# Side-chain edits in a nanobody modelled against a lipid-binding hydrolase

The target was a lipid-binding hydrolase from Dyadobacter chenwenxiniae, possibly a single domain of the protein. The site lay on a set of β-strands and their neighbouring loops. The binder was a nanobody of 123 residues, numbered sequentially like the target rather than by an antibody scheme.

Target sequence: MKKYLLFSMLMLILGGCEKDNLPDKMPEVYVYANVNGEKFRYEGEEDYFAENKPWVPQFQLGAFLSDFEGLAFSTEDALSGKSQTLKINSATFSDSRYTEYSSGDYSNAGKPTNGKCTITHADNYVVEGTFYFDVYDEDGYGNKKLSIKDGRFRVKYN

Starting nanobody: QVQLQESGGGLVQAGDSLRLSCAASGRTPILKAMGWFRQAPGKEREFVAASSVFKYYADSVKGRFTISRNNAKNTVYLQMNSLKPEDTAVYYCVASGTYLIGGVYVEDAYDYWGQGTQVTVSS

In silico complex, binder last:
Amino acid sequence: MKKYLLFSMLMLILGGCEKDNLPDKMPEVYVYANVNGEKFRYEGEEDYFAENKPWVPQFQLGAFLSDFEGLAFSTEDALSGKSQTLKINSATFSDSRYTEYSSGDYSNAGKPTNGKCTITHADNYVVEGTFYFDVYDEDGYGNKKLSIKDGRFRVKYN
Amino acid sequence: QVQLQESGGGLVQAGDSLRLSCAASGRTPILKAMGWFRQAPGKEREFVAASSVFKYYADSVKGRFTISRNNAKNTVYLQMNSLKPEDTAVYYCVASGTYLIGGVYVEDAYDYWGQGTQVTVSS
């Protein structure tokens, strides 16, 4: 059960005192997901990537909680600049115990993600959306499946 | 300072398999990307495979070579199956302290380079 108060407000700058208690704001950059029943929560500025380059016909997103714990995915097609649903071509996840899961890559056979990324907002600076996918042990060939569900993000291109 | 040491090279017949290993030693940072380049006699050095966020392969080795890692041992492997004479080269292990996305083909993206191991595939 997810519940959050999303609030954006123009505030006094520099030295101002705020008298109103505002709800916590959503972070400027976040990646959230449910990983086999456990929460993944990235809220940072440095340990993520969000790429939509004109010469790469894909959107790529990744966020890392540590040197080994993180998730990432790549779509089959590029962002259109509008709302759209994109198939996820490849994905990976590593947990805090450094157990690695992946899917087949676009250059190597392996089990498919069966995942999608739905873009709900995209402009020249930020992209927002949802996602889900499956990944597997043994470099994407194994039988141990990890399901990533309820993925949500807002990221700045970097 | 990081040192990369390749092993597993040698002389084999066409169709054989080899497995290259590369272990990182010294005061190693977390290596977020590891991979392989190769240089055949008289040719420019070329990308073979890398494991970072995703796994990447040169078109010439796709389906025949598989990259994998054991991060507990700071080691990357290249399983080379169905070897051909054109796979003859010195194979260099490479690593980066940063994640590489889409830039895996660029030599300057890699901070650390091994000395190379010779692979020779005869007809």

All structures and outcomes were computed, and none was measured experimentally. Each design was built from and compared with the current lead, initially the starting nanobody, which could not be placed confidently on the target.

## 1. Y56K and Y99D

Against the target, Y56K in CDR2 and Y99D in CDR3 made for a worse predicted binder. Each exchanged an aromatic ring for a charge, but with no reliable pose before or after, the loss could not be traced to contacts. Neither edit was kept.

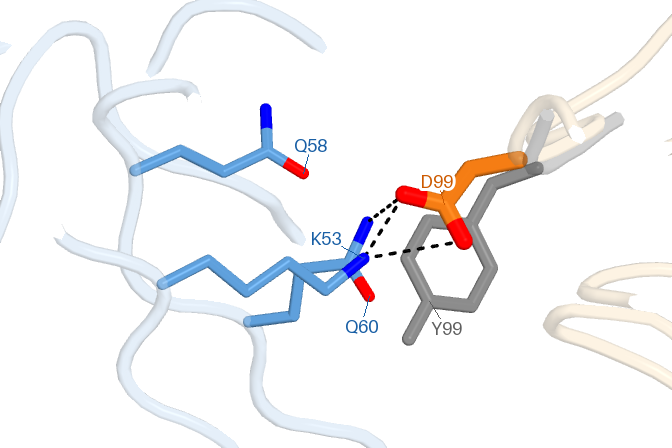
Y99D near target K53, Q58 and Q60, with the old binder laid onto the new pose, the old side chain gray, the new one orange and target residues blue. Each close-up shows one of several predicted models, with close polar atoms joined by dashes; a bond that most other predictions lack is treated as absent in the text.

## 2. F54Y and Y57H

Relative to the current lead, the CDR2 edits F54Y and Y57H weakened the modelled association. One added a hydroxyl and the other introduced a smaller, more polar ring. The placement stayed uncertain, leaving the loss unexplained, and the pair was dropped.

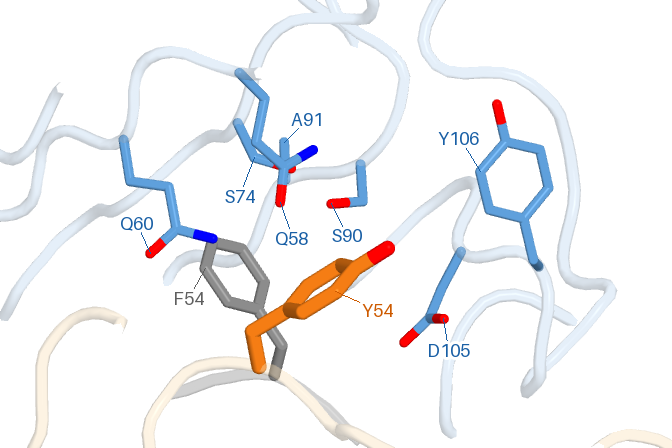
F54Y with target Q58, Q60, S74, S90, A91, D105 and Y106.

## 3. V53N

There was reason to expect that V53N made binding weaker. It replaced a small hydrophobic side chain in CDR2 with a polar amide, though no dependable contacts were available to explain the effect. Valine was retained.

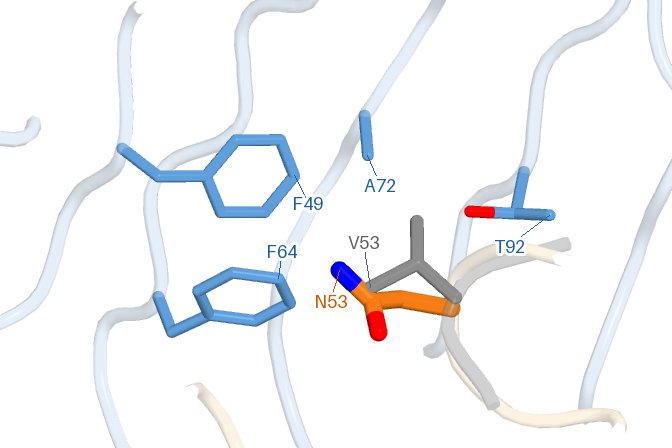
V53N with target F49, F64, A72 and T92.

## 4. F54N

Weaker binding was computed for F54N. The binding geometry remained unresolved, but this edit was made alone, suggesting that a small amide was a poor substitute for the phenyl ring. The current lead stood.

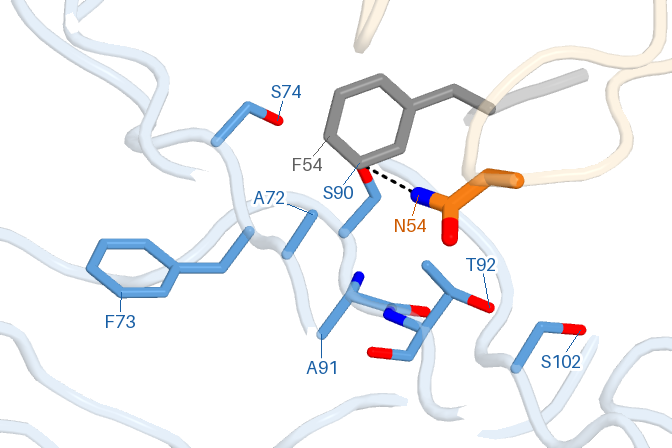
F54N with target A72, F73, S74, S90, A91, T92 and S102.

## 5. Y56V

Y56V left the predicted binder about as good as before. Losing this CDR2 ring appeared to cost little, although the nanobody still had no settled position. The edit was not carried forward.

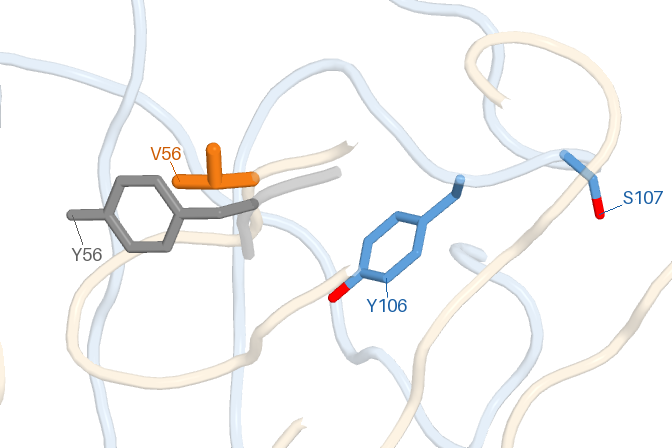
Y56V with target Y106 and S107.

## 6. T28I and G102D

Together, T28I in CDR1 and G102D in CDR3 strengthened the predicted association. A credible pose emerged, in which binder D102 formed a salt bridge with target K53 despite the like charge of target E51 nearby. Binder I28 made no consistent contact. The bridge may have helped anchor CDR3, but the edits were not tested separately. This design became the current lead.

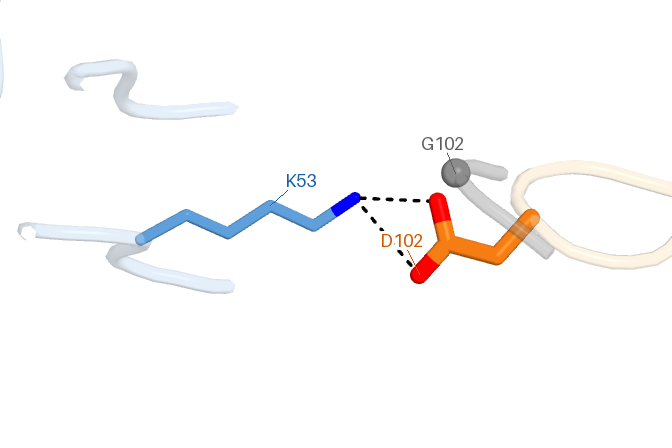
G102D with target K53.

## 7. F54I

F54I was expected to make binding much weaker. In the current lead, binder F54 rested against target F49, A72, F73 and S74, whereas with isoleucine the pose became unreliable again. Hydrophobicity alone was evidently insufficient. Taken with the earlier asparagine and tyrosine designs, this suggested a preference for a flat, unsubstituted ring, although tyrosine was never tested alone. Phenylalanine stayed.

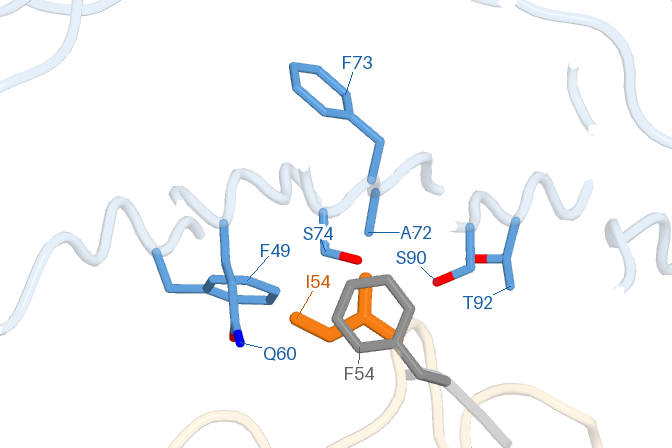
F54I with target F49, Q60, A72, F73, S74, S90 and T92.

## 8. P29A and G97L

The computed result of P29A in CDR1 and G97L in CDR3 was weaker binding. Neither position touched the target consistently before or after, so contacts offered no explanation. Proline restricts the backbone and glycine frees it, and replacing either might have changed a loop's shape. Both edits were discarded.

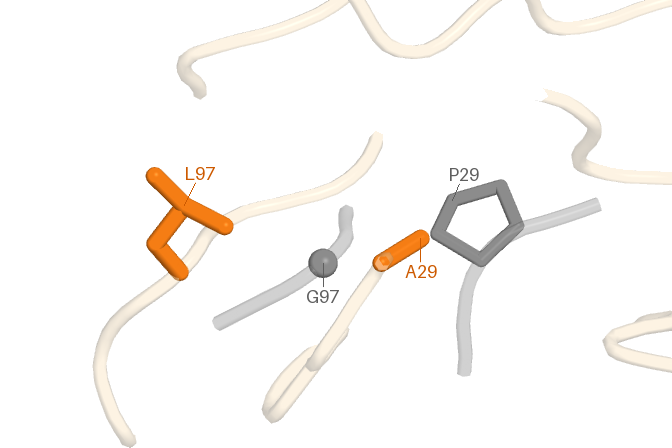
P29A and G97L, with no target residue close enough to be drawn.

## 9. I30W

Against the target, I30W in CDR1 made for a better predicted binder. The isoleucine had touched only target D67 and F68. The tryptophan lay against target F64, F68, G70, L71, T92, S94 and E100, and its backbone formed a hydrogen bond with that of target D67. The broad indole probably covered a surface that isoleucine could not span.

The pose shifted as well. Binder R27 gained packing against target F68, binder Y99 exchanged its contact with target F64 for a hydrogen bond to target D67, and binder K32 lost its salt bridge to that aspartate. This design became the current lead.

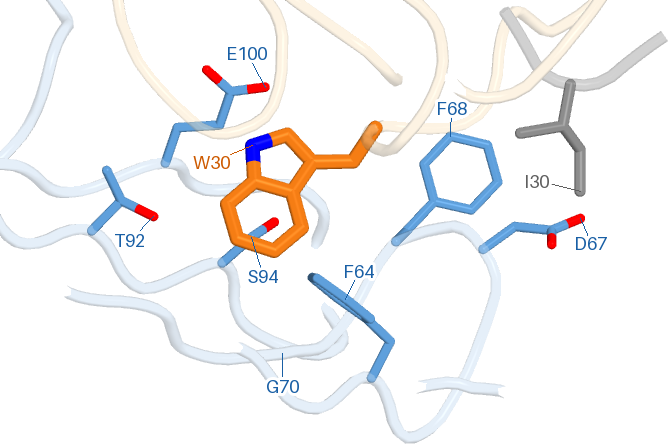
I30W with target F64, D67, F68, G70, T92, S94 and E100, the old binder laid onto the new pose.

## 10. L31I

Relative to the current lead, L31I in CDR1 greatly weakened the modelled association. The leucine had packed against target F64, but its isomer found no lasting contact. The nanobody moved, and although binder Y99 regained target F64, binder R27 left target F68 and Y98, and binder P29 left target D67. Branching next to the backbone may have been hard to accommodate beside binder W30. The edit was rejected.

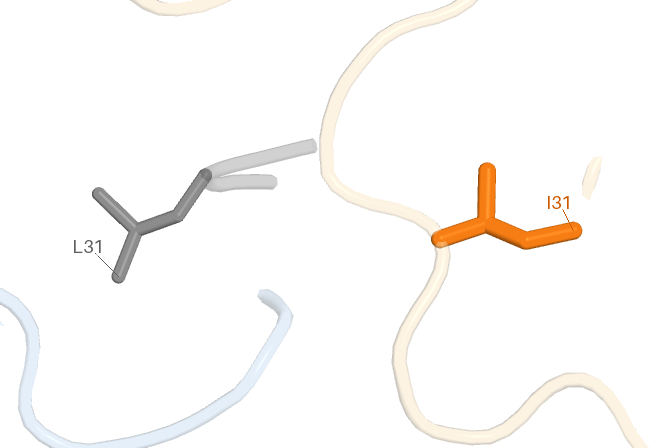
L31I, with the old binder laid onto the new pose and no target residue close enough to be drawn.

## 11. L31R and D102E

There was reason to expect that L31R and D102E together made binding stronger. Binder R31 preserved the packing against target F64 and added both packing and a salt bridge with target D47, as suits a long aliphatic stem ending in a positive charge. Binder E102, one methylene longer than aspartate, kept the bridge to target K53 and gained a hydrogen bond to target Q60.

Either edit or both could have supplied the gain, which came despite the loss of the hydrogen bond between binder Y99 and target D67. Both passed into the current lead.

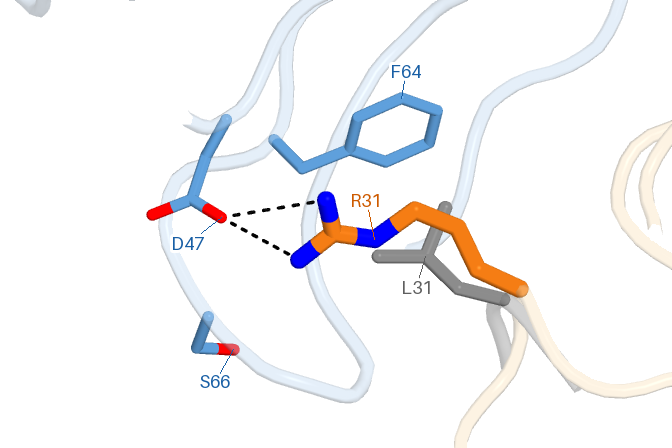
L31R with target D47, F64 and S66.

## 12. R31I and V53T

Much weaker binding was computed for R31I with V53T. Binder R31 had engaged target D47 and F64, while binder V53 had packed against F64 and made a backbone hydrogen bond with target T92. After the edits, no pose could be trusted. The loss echoed the earlier isoleucine at position 31, but the polar threonine may also have contributed. Neither was kept.

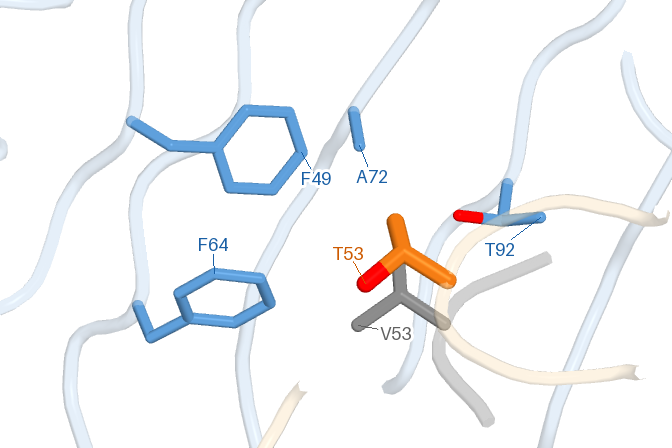
V53T with target F49, F64, A72 and T92.

## 13. P29T and K55R

P29T in CDR1 and K55R in CDR2 made for a far worse predicted binder. Binder T29 touched target D67 as proline had. Binder K55 had formed a salt bridge with target E100 and packed against N108 and E138, whereas arginine instead hydrogen-bonded to target S102 and the backbones of S103 and D139.

Binder Y57 gained target N108, and framework T66 and S68 met target Y141 and D139, respectively. However, binder T66 left N108, R31 lost its packing on target D47, and V53 lost its bond to target T92. Conserving the charge had not conserved the salt bridge, though losing proline may also have mattered. The current lead stood.

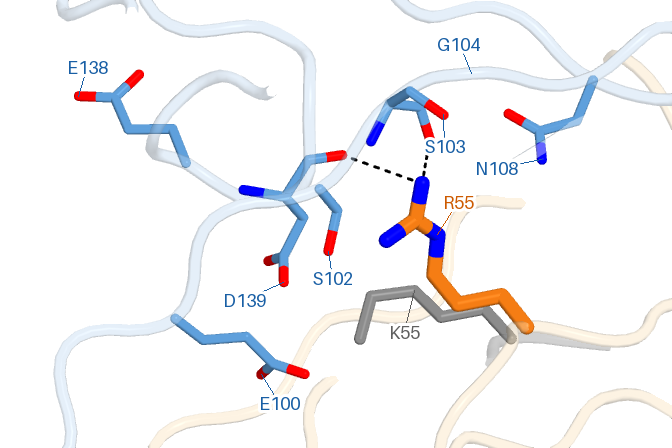
K55R with target E100, S102, S103, G104, N108, E138 and D139.

## 14. P29Y and Y99H

Relative to the current lead, P29Y with Y99H sharply weakened the predicted association. Binder Y29 reached target F68 as well as D67, while H99 lost the tyrosine's marginal contact with D67. Binder F54 gained target S74, and binder K55 a salt bridge to target D139.

Binder W30, however, lost its hydrogen bonds to target E100 and the D67 backbone, along with its packing against target F93. A bulky neighbour may have unseated the tryptophan, although the histidine's share was unknown. The pair was discarded.

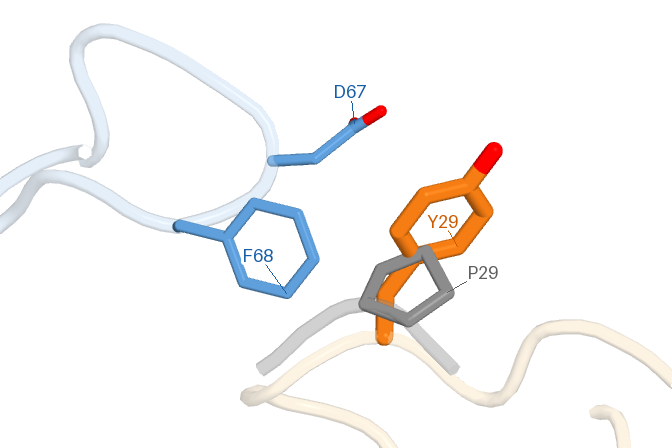
P29Y with target D67 and F68.

## 15. V53N and Y99W

V53N with Y99W was expected to make binding weaker. Binder N53 kept the valine's contacts with target F64 and T92 and added F49. Binder W99 packed against target Y48, F49 and F64, where tyrosine had only grazed D67, and binder F54 gained target S74.

Meanwhile, binder R31 lost its packing on target D47, K55 left target E138, and E102 lost its bond to target Q60. An amide between aromatic rings may have been unfavourable, consistent with V53N alone, but the tryptophan could also have disturbed the fit. Neither edit was retained.

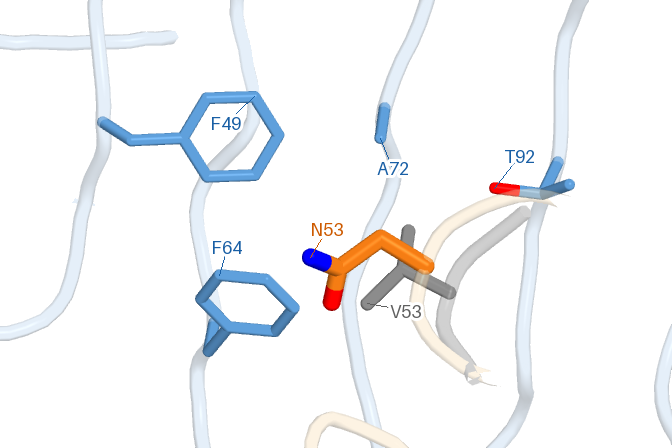
V53N with target F49, F64, A72 and T92.

## 16. R27M and V53T

The computed result of R27M in CDR1 with V53T was weaker binding. Binder M27 kept target F68 and reached Y98, but could not form the arginine's salt bridge with target D67. Binder T53 retained target F64 and T92 and added F49, bringing a hydroxyl into aromatic surroundings. Binder F54 again gained target S74, while K55 lost target E138 and E102 lost its bond to target Q60. Either the missing charge or the added polarity could have been responsible, and the current lead stood.

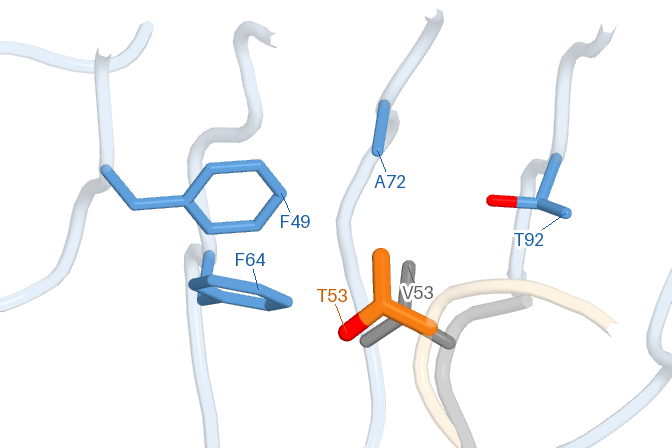
V53T with target F49, F64, A72 and T92.

## What the predictions favoured

The best design was the eleventh, carrying T28I, I30W, L31R and G102E relative to the start. It was predicted to bind far better than the starting nanobody, with moderate confidence in the modelled interface.

Final nanobody: QVQLQESGGGLVQAGDSLRLSCAASGRIPWRKAMGWFRQAPGKEREFVAASSVFKYYADSVKGRFTISRNNAKNTVYLQMNSLKPEDTAVYYCVASGTYLIEGVYVEDAYDYWGQGTQVTVSS

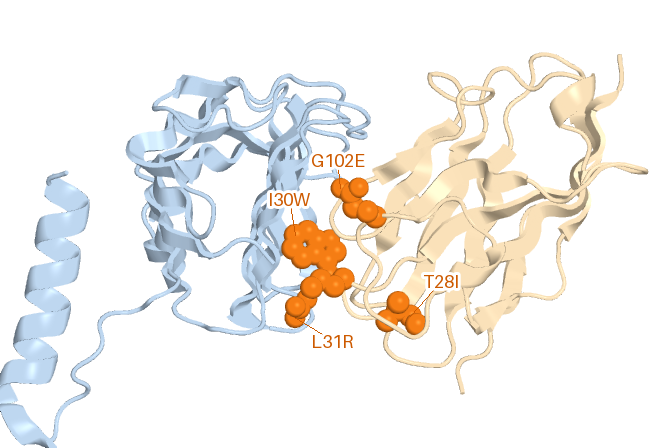
The final complex, with the target pale blue, the binder pale orange and side chains that differ from the start as orange spheres.

The predictions favoured an aromatic core, with tryptophan at binder position 30 against target F64 and F68, and phenylalanine at 54 against target F49, A72 and F73. These had the clearest support from single edits. A nonpolar valine at 53 was preferred beside target F64.

Around this core, the favoured design paired binder R27 with target D67, R31 with D47, K55 with E100 and E102 with K53, although no edit isolated any of these bridges. Binder Y57 and framework T66 and I67 met target N108, framework N71 and A72 met target F68 and Y98, respectively, and binder I101 rested on target F49.

The predictions argued against isoleucine at 31 or 54 and asparagine at 53 or 54. On the less direct evidence of paired edits, they also disfavoured threonine at 53, arginine at 55 and any tested replacement of binder P29. New contacts tended not to help when established ones were lost with them.